Fitting an antibody to 4a-hydroxytetrahydrobiopterin dehydratase

A glutamate in a loop near the N terminus marks this site on 4a-hydroxytetrahydrobiopterin dehydratase from Paracoccaceae. The starting antibody Fv surrounds it with CDR-H3 side chains and also reaches neighbouring loops and helices. All structures here are computed, and each effect reflects a prediction model's rating of the interface, not a measurement.

Target: MTAVCLPCSEATPRLVPDDCRARMGGLHSDWVLDPAATCITRSFAFKGFAKPVQLANLCAWYAEKSGHHPDIAFGWGYARVTYTTHEIGGLSEVDFATAEGLDRLLA

Starting design: VH: QVQLKQSGPGLVQPSQSLSITCTVSGFSLTRYALHWVRQSPGKGLEWLGVIQMAGFKEYNTPFTSRLSINKDNSKSQVFFKMNSLQSNDTAIYYCARTLGAGLYLLLYWGQGTLVTVSA VL: DILLTQSPVILSVSPGERVSFSCRASQSVGGLVHWYQQRTNGSPRLLIKYTKYVDSGIPSRFSGSGSGTDFTLSINSVESEDIADYYCQQSYQFPVTFGAGTKLELK

In silico complex, binder last:
């Protein structure tokens, strides 16, 4: 694994699970917090393959613009977008702010 | 040892262009965005724009027509250019690096470049 | 744009006193408020990140709190080296904005 390890003084603070659960209320209802509060995922269902590819490209564009990158999975009929802060192995304020921004973009 | 060193002029004539180079060390421009902020008596601290790791640029709306931010990753340099300066552009201009990739929290700041636009 | 209103404009205190700096956002910014110190002729220096997380190397007398729209920076015992201007900044949405600052001075 080649996750970027920043010095402790530069580390993005990790949110505790209760704070993560509280922040879910500010997101689109399709976002799901994992039980360990380490990531948030929004899943999309589509017909065919073209729209999943279009969504993946939009999310990739938004990741480059915002500077915070999700994991993107897609295939026939679906796409999934997952935010986490890789360098801390969990969720930060940046994950929630970026997810809120994606919700606005897709609204 | 993260360092951001700024170069550029101090006195600029009206309608001229401002060019500032931010030379960085201790990190790679392929891993961190670089932001520009200015500080003036009239407007305080004002965010001007960013160049992201992959070269994506975003400028604050009032500056979109006259601001250009570019970089050379191999030289570890970010280039700030602003055209058509007026007296109210007199400010200290800073380059700043974020805490982490894609974050808009400014951890390391350059020393600042005082730019005075003469009347 | 999100307006950050800092109050008061000037704080005059004696050494050893507790002081608080107020930052109010024109809309909710979650926990994405950061505090900077700027001494005369210096560049801004990050103090507090994400509302409450003290940056490395910052004295323990500094603390931050708040949520949503109301944020506070506190110094529990002011020292002469704390004479500076203090700014809040939001990174919740584009464009990044700063408050107008509060000047701390000693009586």

H: and L: mark the antibody's heavy and light chains, each numbered sequentially; target residues have no prefix. Each variant is made from and compared with the template, the best design so far.

Q: What do H:Phe56→Trp in CDR-H2 and L:Phe94→Tyr in CDR-L3 do together?

A: They give a large predicted loss. H:Phe56 lies against Trp61, Glu64 and Lys65 on a target helix, while L:Phe94 grazes Lys65. The variant cannot be placed reliably, and neither substitution can be blamed alone.

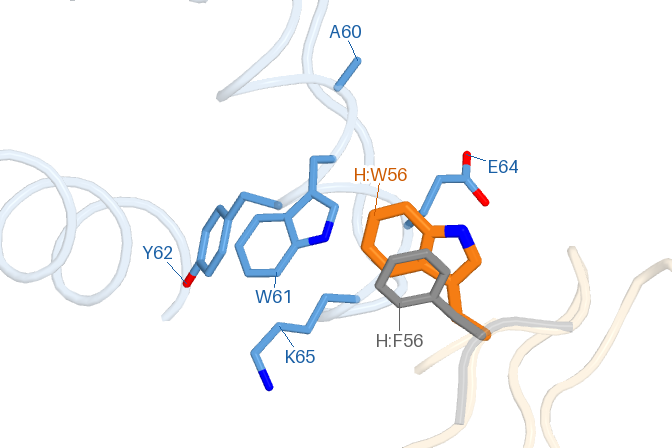
H:Phe56→Trp laid onto the template's pose near Trp61, Glu64 and Lys65, with the old side chain gray, the new one orange and target residues blue. Only one of the repeated predictions is pictured each time, with dashes for its possible hydrogen bonds; only those that persist from model to model count as bonds in the text.

Q: How does H:Ala54→Ile in CDR-H2 fare?

A: It is predicted to bind more weakly. Alanine just reaches Glu64. A branched side chain may crowd that spot, though the variant's position is too uncertain to confirm this.

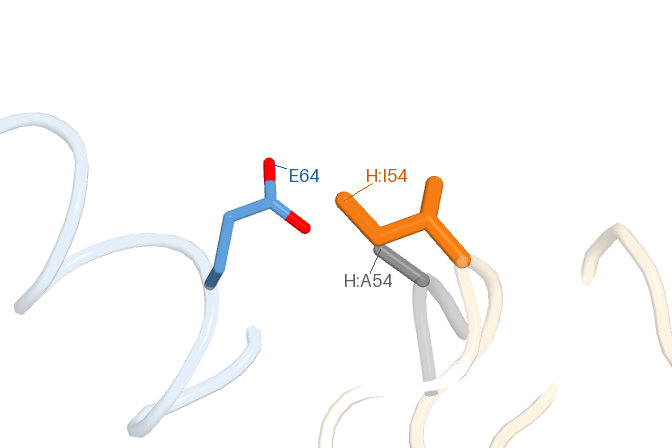
H:Ala54→Ile beside Glu64.

Q: What about L:Gly31→Ala in CDR-L1?

A: It is predicted to be harmless, and the template stays. Glycine brushes Arg23 and Glu93, alanine only Glu93. Neighbouring L:Leu32 loses its packing against Glu93, apparently at little cost.

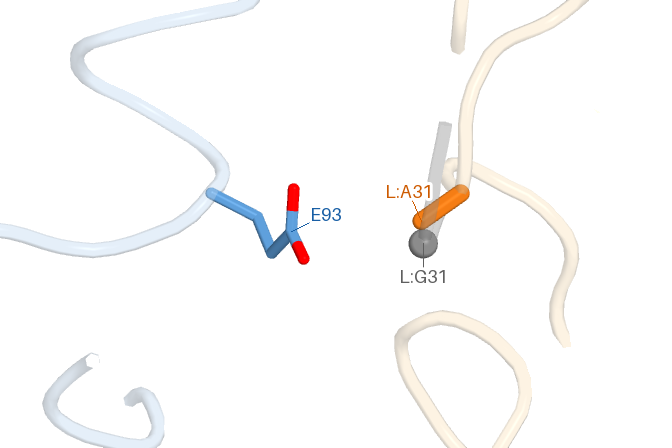
L:Gly31→Ala beside Glu93.

Q: What follows from L:Asp55→Tyr in CDR-L2?

A: Predicted binding hardly moves, so aspartate stays. Both side chains only skim Ser9, which may explain the tolerance, even though H:Gly102 loses its backbone hydrogen bond to Gly67.

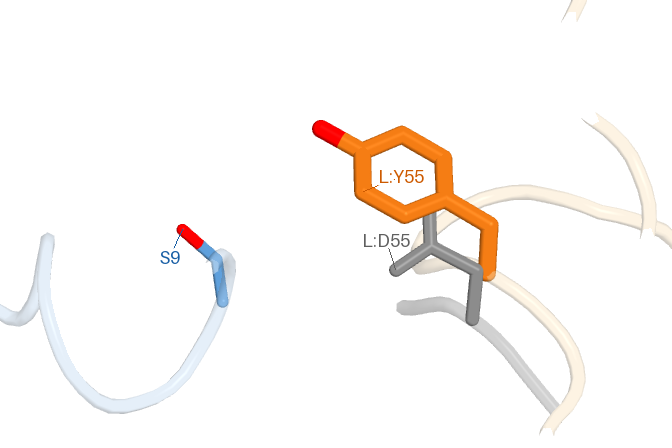
L:Asp55→Tyr next to Ser9.

Q: What does L:Tyr92→His in CDR-L3 do?

A: It is predicted to be harmful. Tyrosine rests against Glu100 and hydrogen-bonds to it. The shorter histidine may be unable to do both, but there is no dependable pose to inspect.

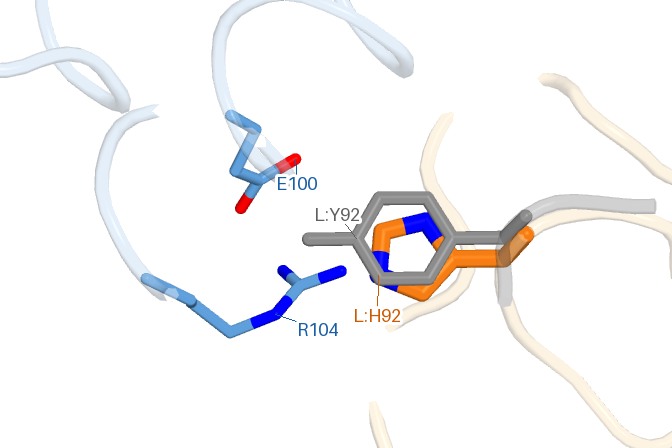
L:Tyr92→His with Glu100 and Arg104.

Q: And H:Phe56→Ser in CDR-H2?

A: The predicted loss is large, and the binding arrangement becomes uncertain. A small, polar serine probably cannot replace the ring that covers Trp61 and the side chains of Glu64 and Lys65.

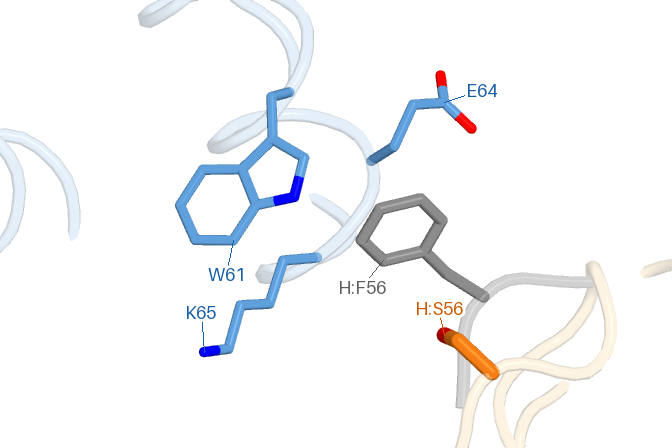
H:Phe56→Ser facing Trp61, Glu64 and Lys65.

Q: How does H:Ala101→Ser in CDR-H3 fare?

A: It brings a predicted gain and becomes the template. Alanine grazes only Gly67, whereas serine also lightly meets His68, Thr85, Glu87 and Val94. Its hydroxyl plausibly suits this mostly polar patch.

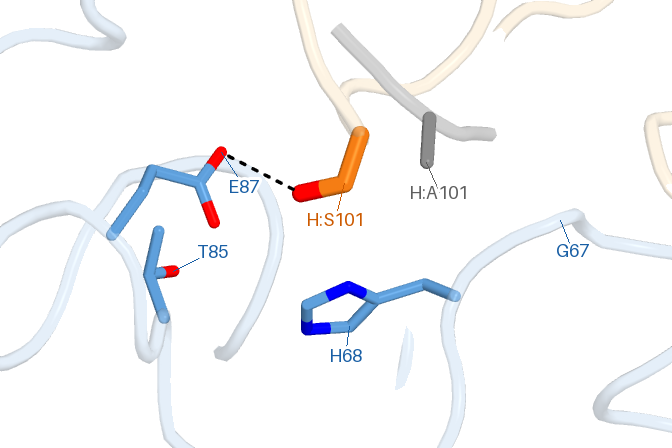
H:Ala101→Ser among Gly67, His68, Thr85 and Glu87.

Q: What does H:Phe56→Trp do alone on this template?

A: It is predicted to be harmless but is not kept. Tryptophan covers Trp61, Glu64 and Lys65 as phenylalanine does, suggesting that either ring can serve. The earlier paired loss may therefore reflect L:Phe94→Tyr, the combination or the older template.

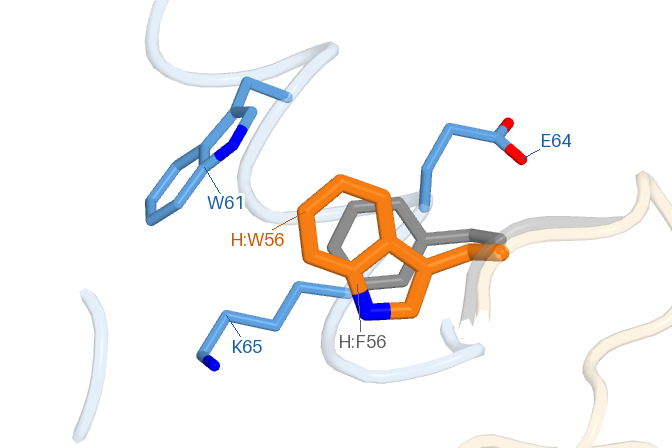
H:Phe56→Trp facing Trp61, Glu64 and Lys65.

Q: What if H:Phe56→Trp comes with H:Leu107→Glu in CDR-H3?

A: This variant is predicted to bind more weakly. Tryptophan keeps its packing with Trp61 and Lys65 but not Glu64. H:Leu107 lies against Glu10, whereas its replacement merely brushes Ser9. Since tryptophan alone is tolerated, the new glutamate is the likely cause, perhaps through lost packing and repulsion from Glu10.

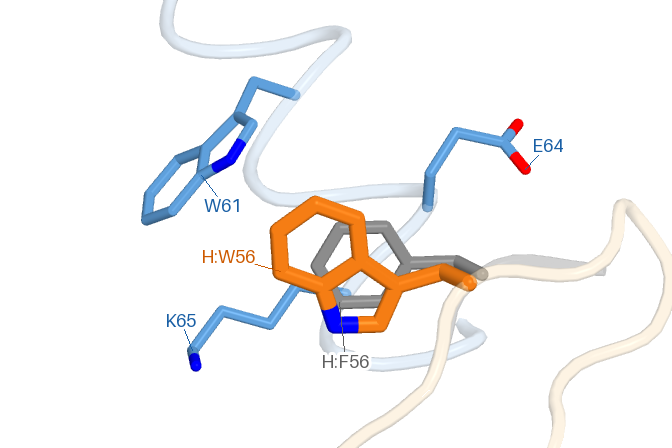
H:Phe56→Trp in the paired variant, with Trp61, Glu64 and Lys65.

Q: What comes of L:Tyr92→Thr in CDR-L3?

A: A large predicted loss. In this template, tyrosine makes both packing contacts and hydrogen bonds with Glu100 and Arg104. The variant has no trustworthy pose; threonine offers a hydroxyl but presumably lacks the reach.

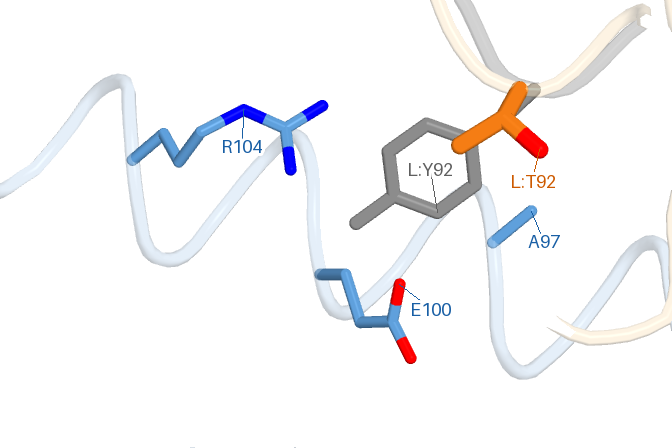
L:Tyr92→Thr near Ala97, Glu100 and Arg104.

Q: And L:Tyr92→Val?

A: Valine is predicted to be harmful. Only a faint contact with Arg104 remains. Elsewhere, H:Tyr104 loses a hydrogen bond to the Lys65 backbone, while H:Gln52 settles against Lys65. All the replacements of L:Tyr92 point to a need for its long, hydroxyl-tipped ring.

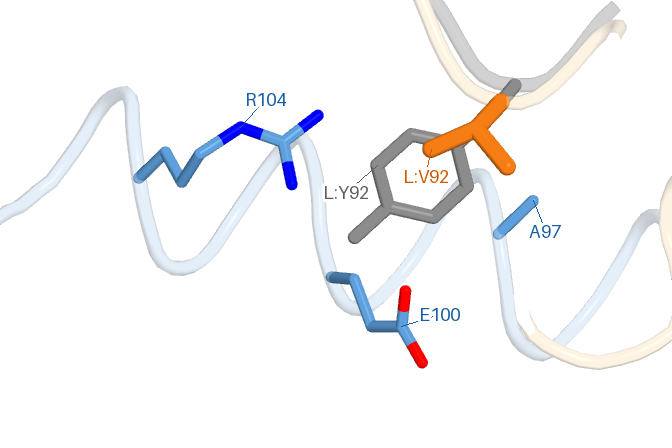
L:Tyr92→Val near Ala97, Glu100 and Arg104.

Q: What do H:Gly100→Lys in CDR-H3 and L:Phe94→Tyr in CDR-L3 do together?

A: The pair is predicted to bind more tightly, and both enter the template. Glycine skims Glu10, whereas lysine lightly meets Gly67 and Glu87, whose opposite charge may attract it. L:Tyr94 touches Lys65 less closely than phenylalanine does, and the H:Ser101 backbone gains a hydrogen bond to Thr12. Neither substitution can take sole credit.

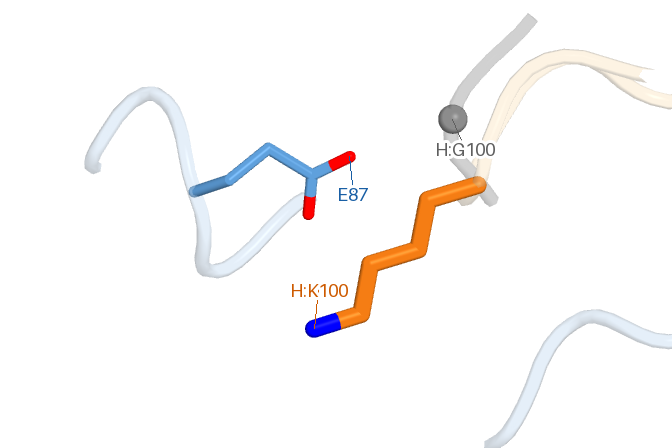
H:Gly100→Lys beside Glu87.

Q: What about H:Leu99→Ala in CDR-H3?

A: It is predicted to be helpful and is carried forward. Leucine presses against Glu10, while alanine only grazes Ser9 and Glu10. The backbones of H:Lys100 and L:Gly31 gain hydrogen bonds to Glu10 and Glu93 respectively, and H:Leu103 meets Ser66. The bonds from H:Ser101 to Thr12 and H:Tyr108 to Glu10 disappear. Less bulk may let the loop settle more favorably overall.

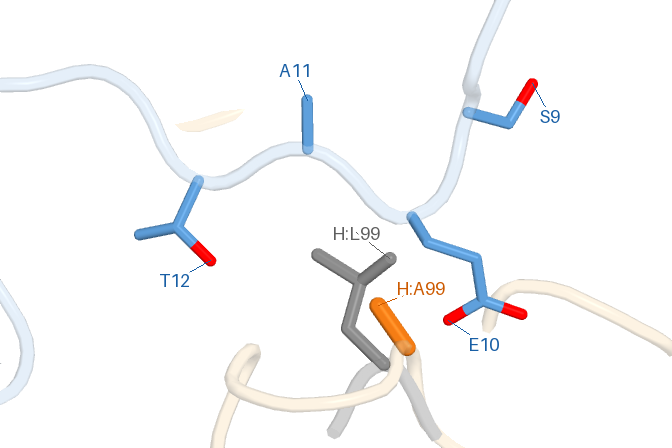
H:Leu99→Ala along Ser9, Glu10, Ala11 and Thr12.

Q: How do H:Tyr32→Trp in CDR-H1 and H:Gly102→Val in CDR-H3 fare together?

A: The result is a predicted loss. Tryptophan lies more closely against Glu10 than tyrosine does, and valine adds a light touch on Thr12 to glycine's on Val94. These contacts do not explain the loss. Valine might restrict the loop's backbone, but neither substitution is tested alone.

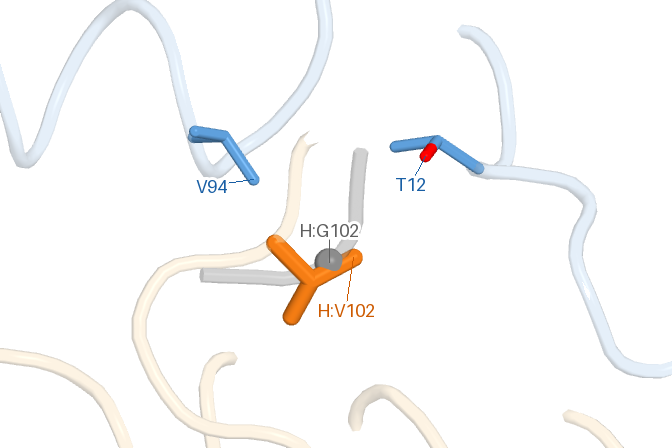
H:Gly102→Val with Thr12 and Val94.

Q: What follows from H:Leu103→Arg in CDR-H3?

A: Predicted binding is about the same, and leucine stays. Leucine sits against Ser66 and Val94; arginine lies along Val94 and Ala97 and hydrogen-bonds to Thr98. Its hydrocarbon stem probably stands in for leucine.

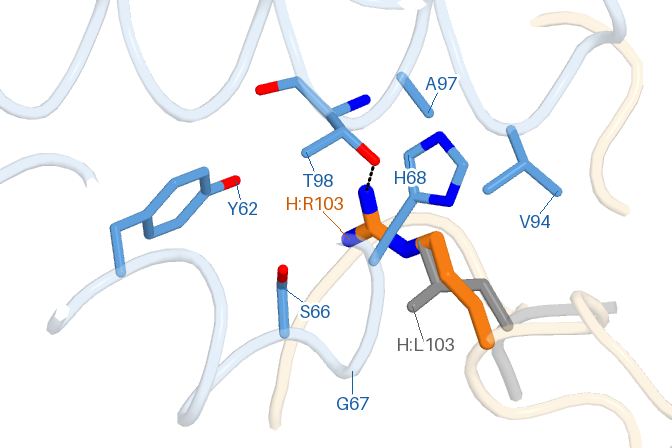
H:Leu103→Arg among Ser66, Val94, Ala97 and Thr98.

Q: What does H:Met53→Lys in CDR-H2 do?

A: It is predicted to be harmless, leaving the template unchanged. Both long, flexible side chains brush Gly67 and His69, so the charge seems to add little. H:Leu103 loses its packing with Ser66.

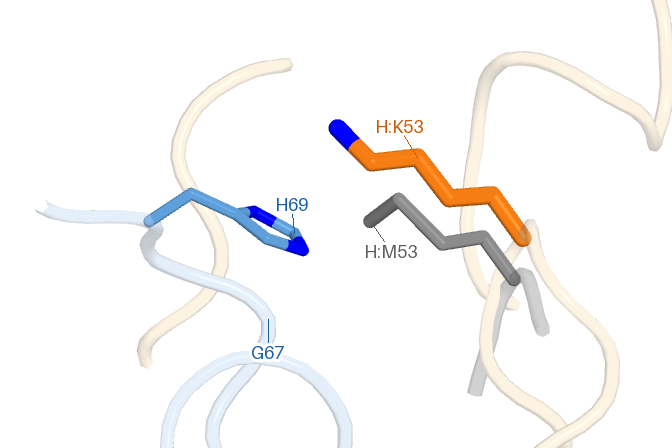
H:Met53→Lys near Gly67 and His69.

Q: How does H:Tyr104→Asn in CDR-H3 fare?

A: It is predicted to bind more tightly and becomes the template. Tyrosine only skims Ser66, and asparagine makes no consistent contact with the target, but H:Lys100 now rests against Glu87. The benefit is probably indirect, with removal of the ring letting the loop adjust.

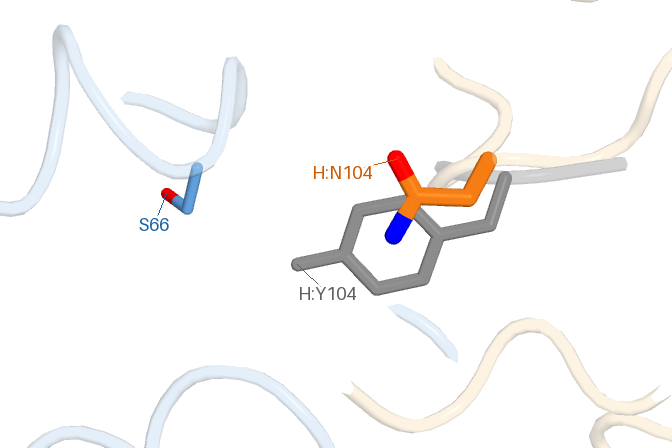
H:Tyr104→Asn near Ser66.

This last variant is the best overall, with a large predicted gain over the start and a confidently modelled interface. It carries H:Leu99→Ala, H:Gly100→Lys, H:Ala101→Ser, H:Tyr104→Asn and L:Phe94→Tyr.

Final design: VH: QVQLKQSGPGLVQPSQSLSITCTVSGFSLTRYALHWVRQSPGKGLEWLGVIQMAGFKEYNTPFTSRLSINKDNSKSQVFFKMNSLQSNDTAIYYCARTAKSGLNLLLYWGQGTLVTVSA VL: DILLTQSPVILSVSPGERVSFSCRASQSVGGLVHWYQQRTNGSPRLLIKYTKYVDSGIPSRFSGSGSGTDFTLSINSVESEDIADYYCQQSYQYPVTFGAGTKLELK

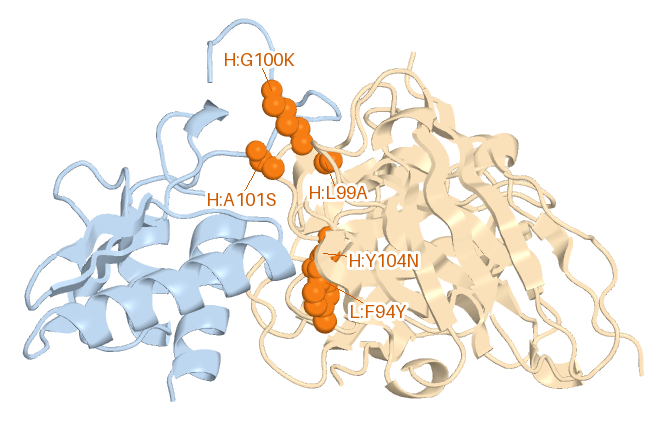
The final complex, with the target pale blue, the binder pale orange and side chains that differ from the start as orange spheres.

The predictions favor aromatic anchors on the target's helices: phenylalanine at H:56 against Trp61, Glu64 and Lys65, with tryptophan tolerated as a lone substitution, and tyrosine at L:92 against Glu100 and Arg104. Around them, the final model has salt bridges from H:Arg97 to Glu10 and H:Glu58 to Lys65, hydrogen bonds from L:Lys49 to the N-terminal loop's backbone, and L:Tyr50 and L:Tyr53 against Pro13, although no variant tests these.

In CDR-H3, the predictions favor a small residue at H:99, lysine and serine at H:100 and H:101 near Glu87, a side chain at H:103 that can cover Val94, and asparagine over tyrosine at H:104. They argue against shrinking either aromatic anchor, branched bulk at H:54, a negative charge at H:107 near Glu10, and enlarging H:32 and H:102 together.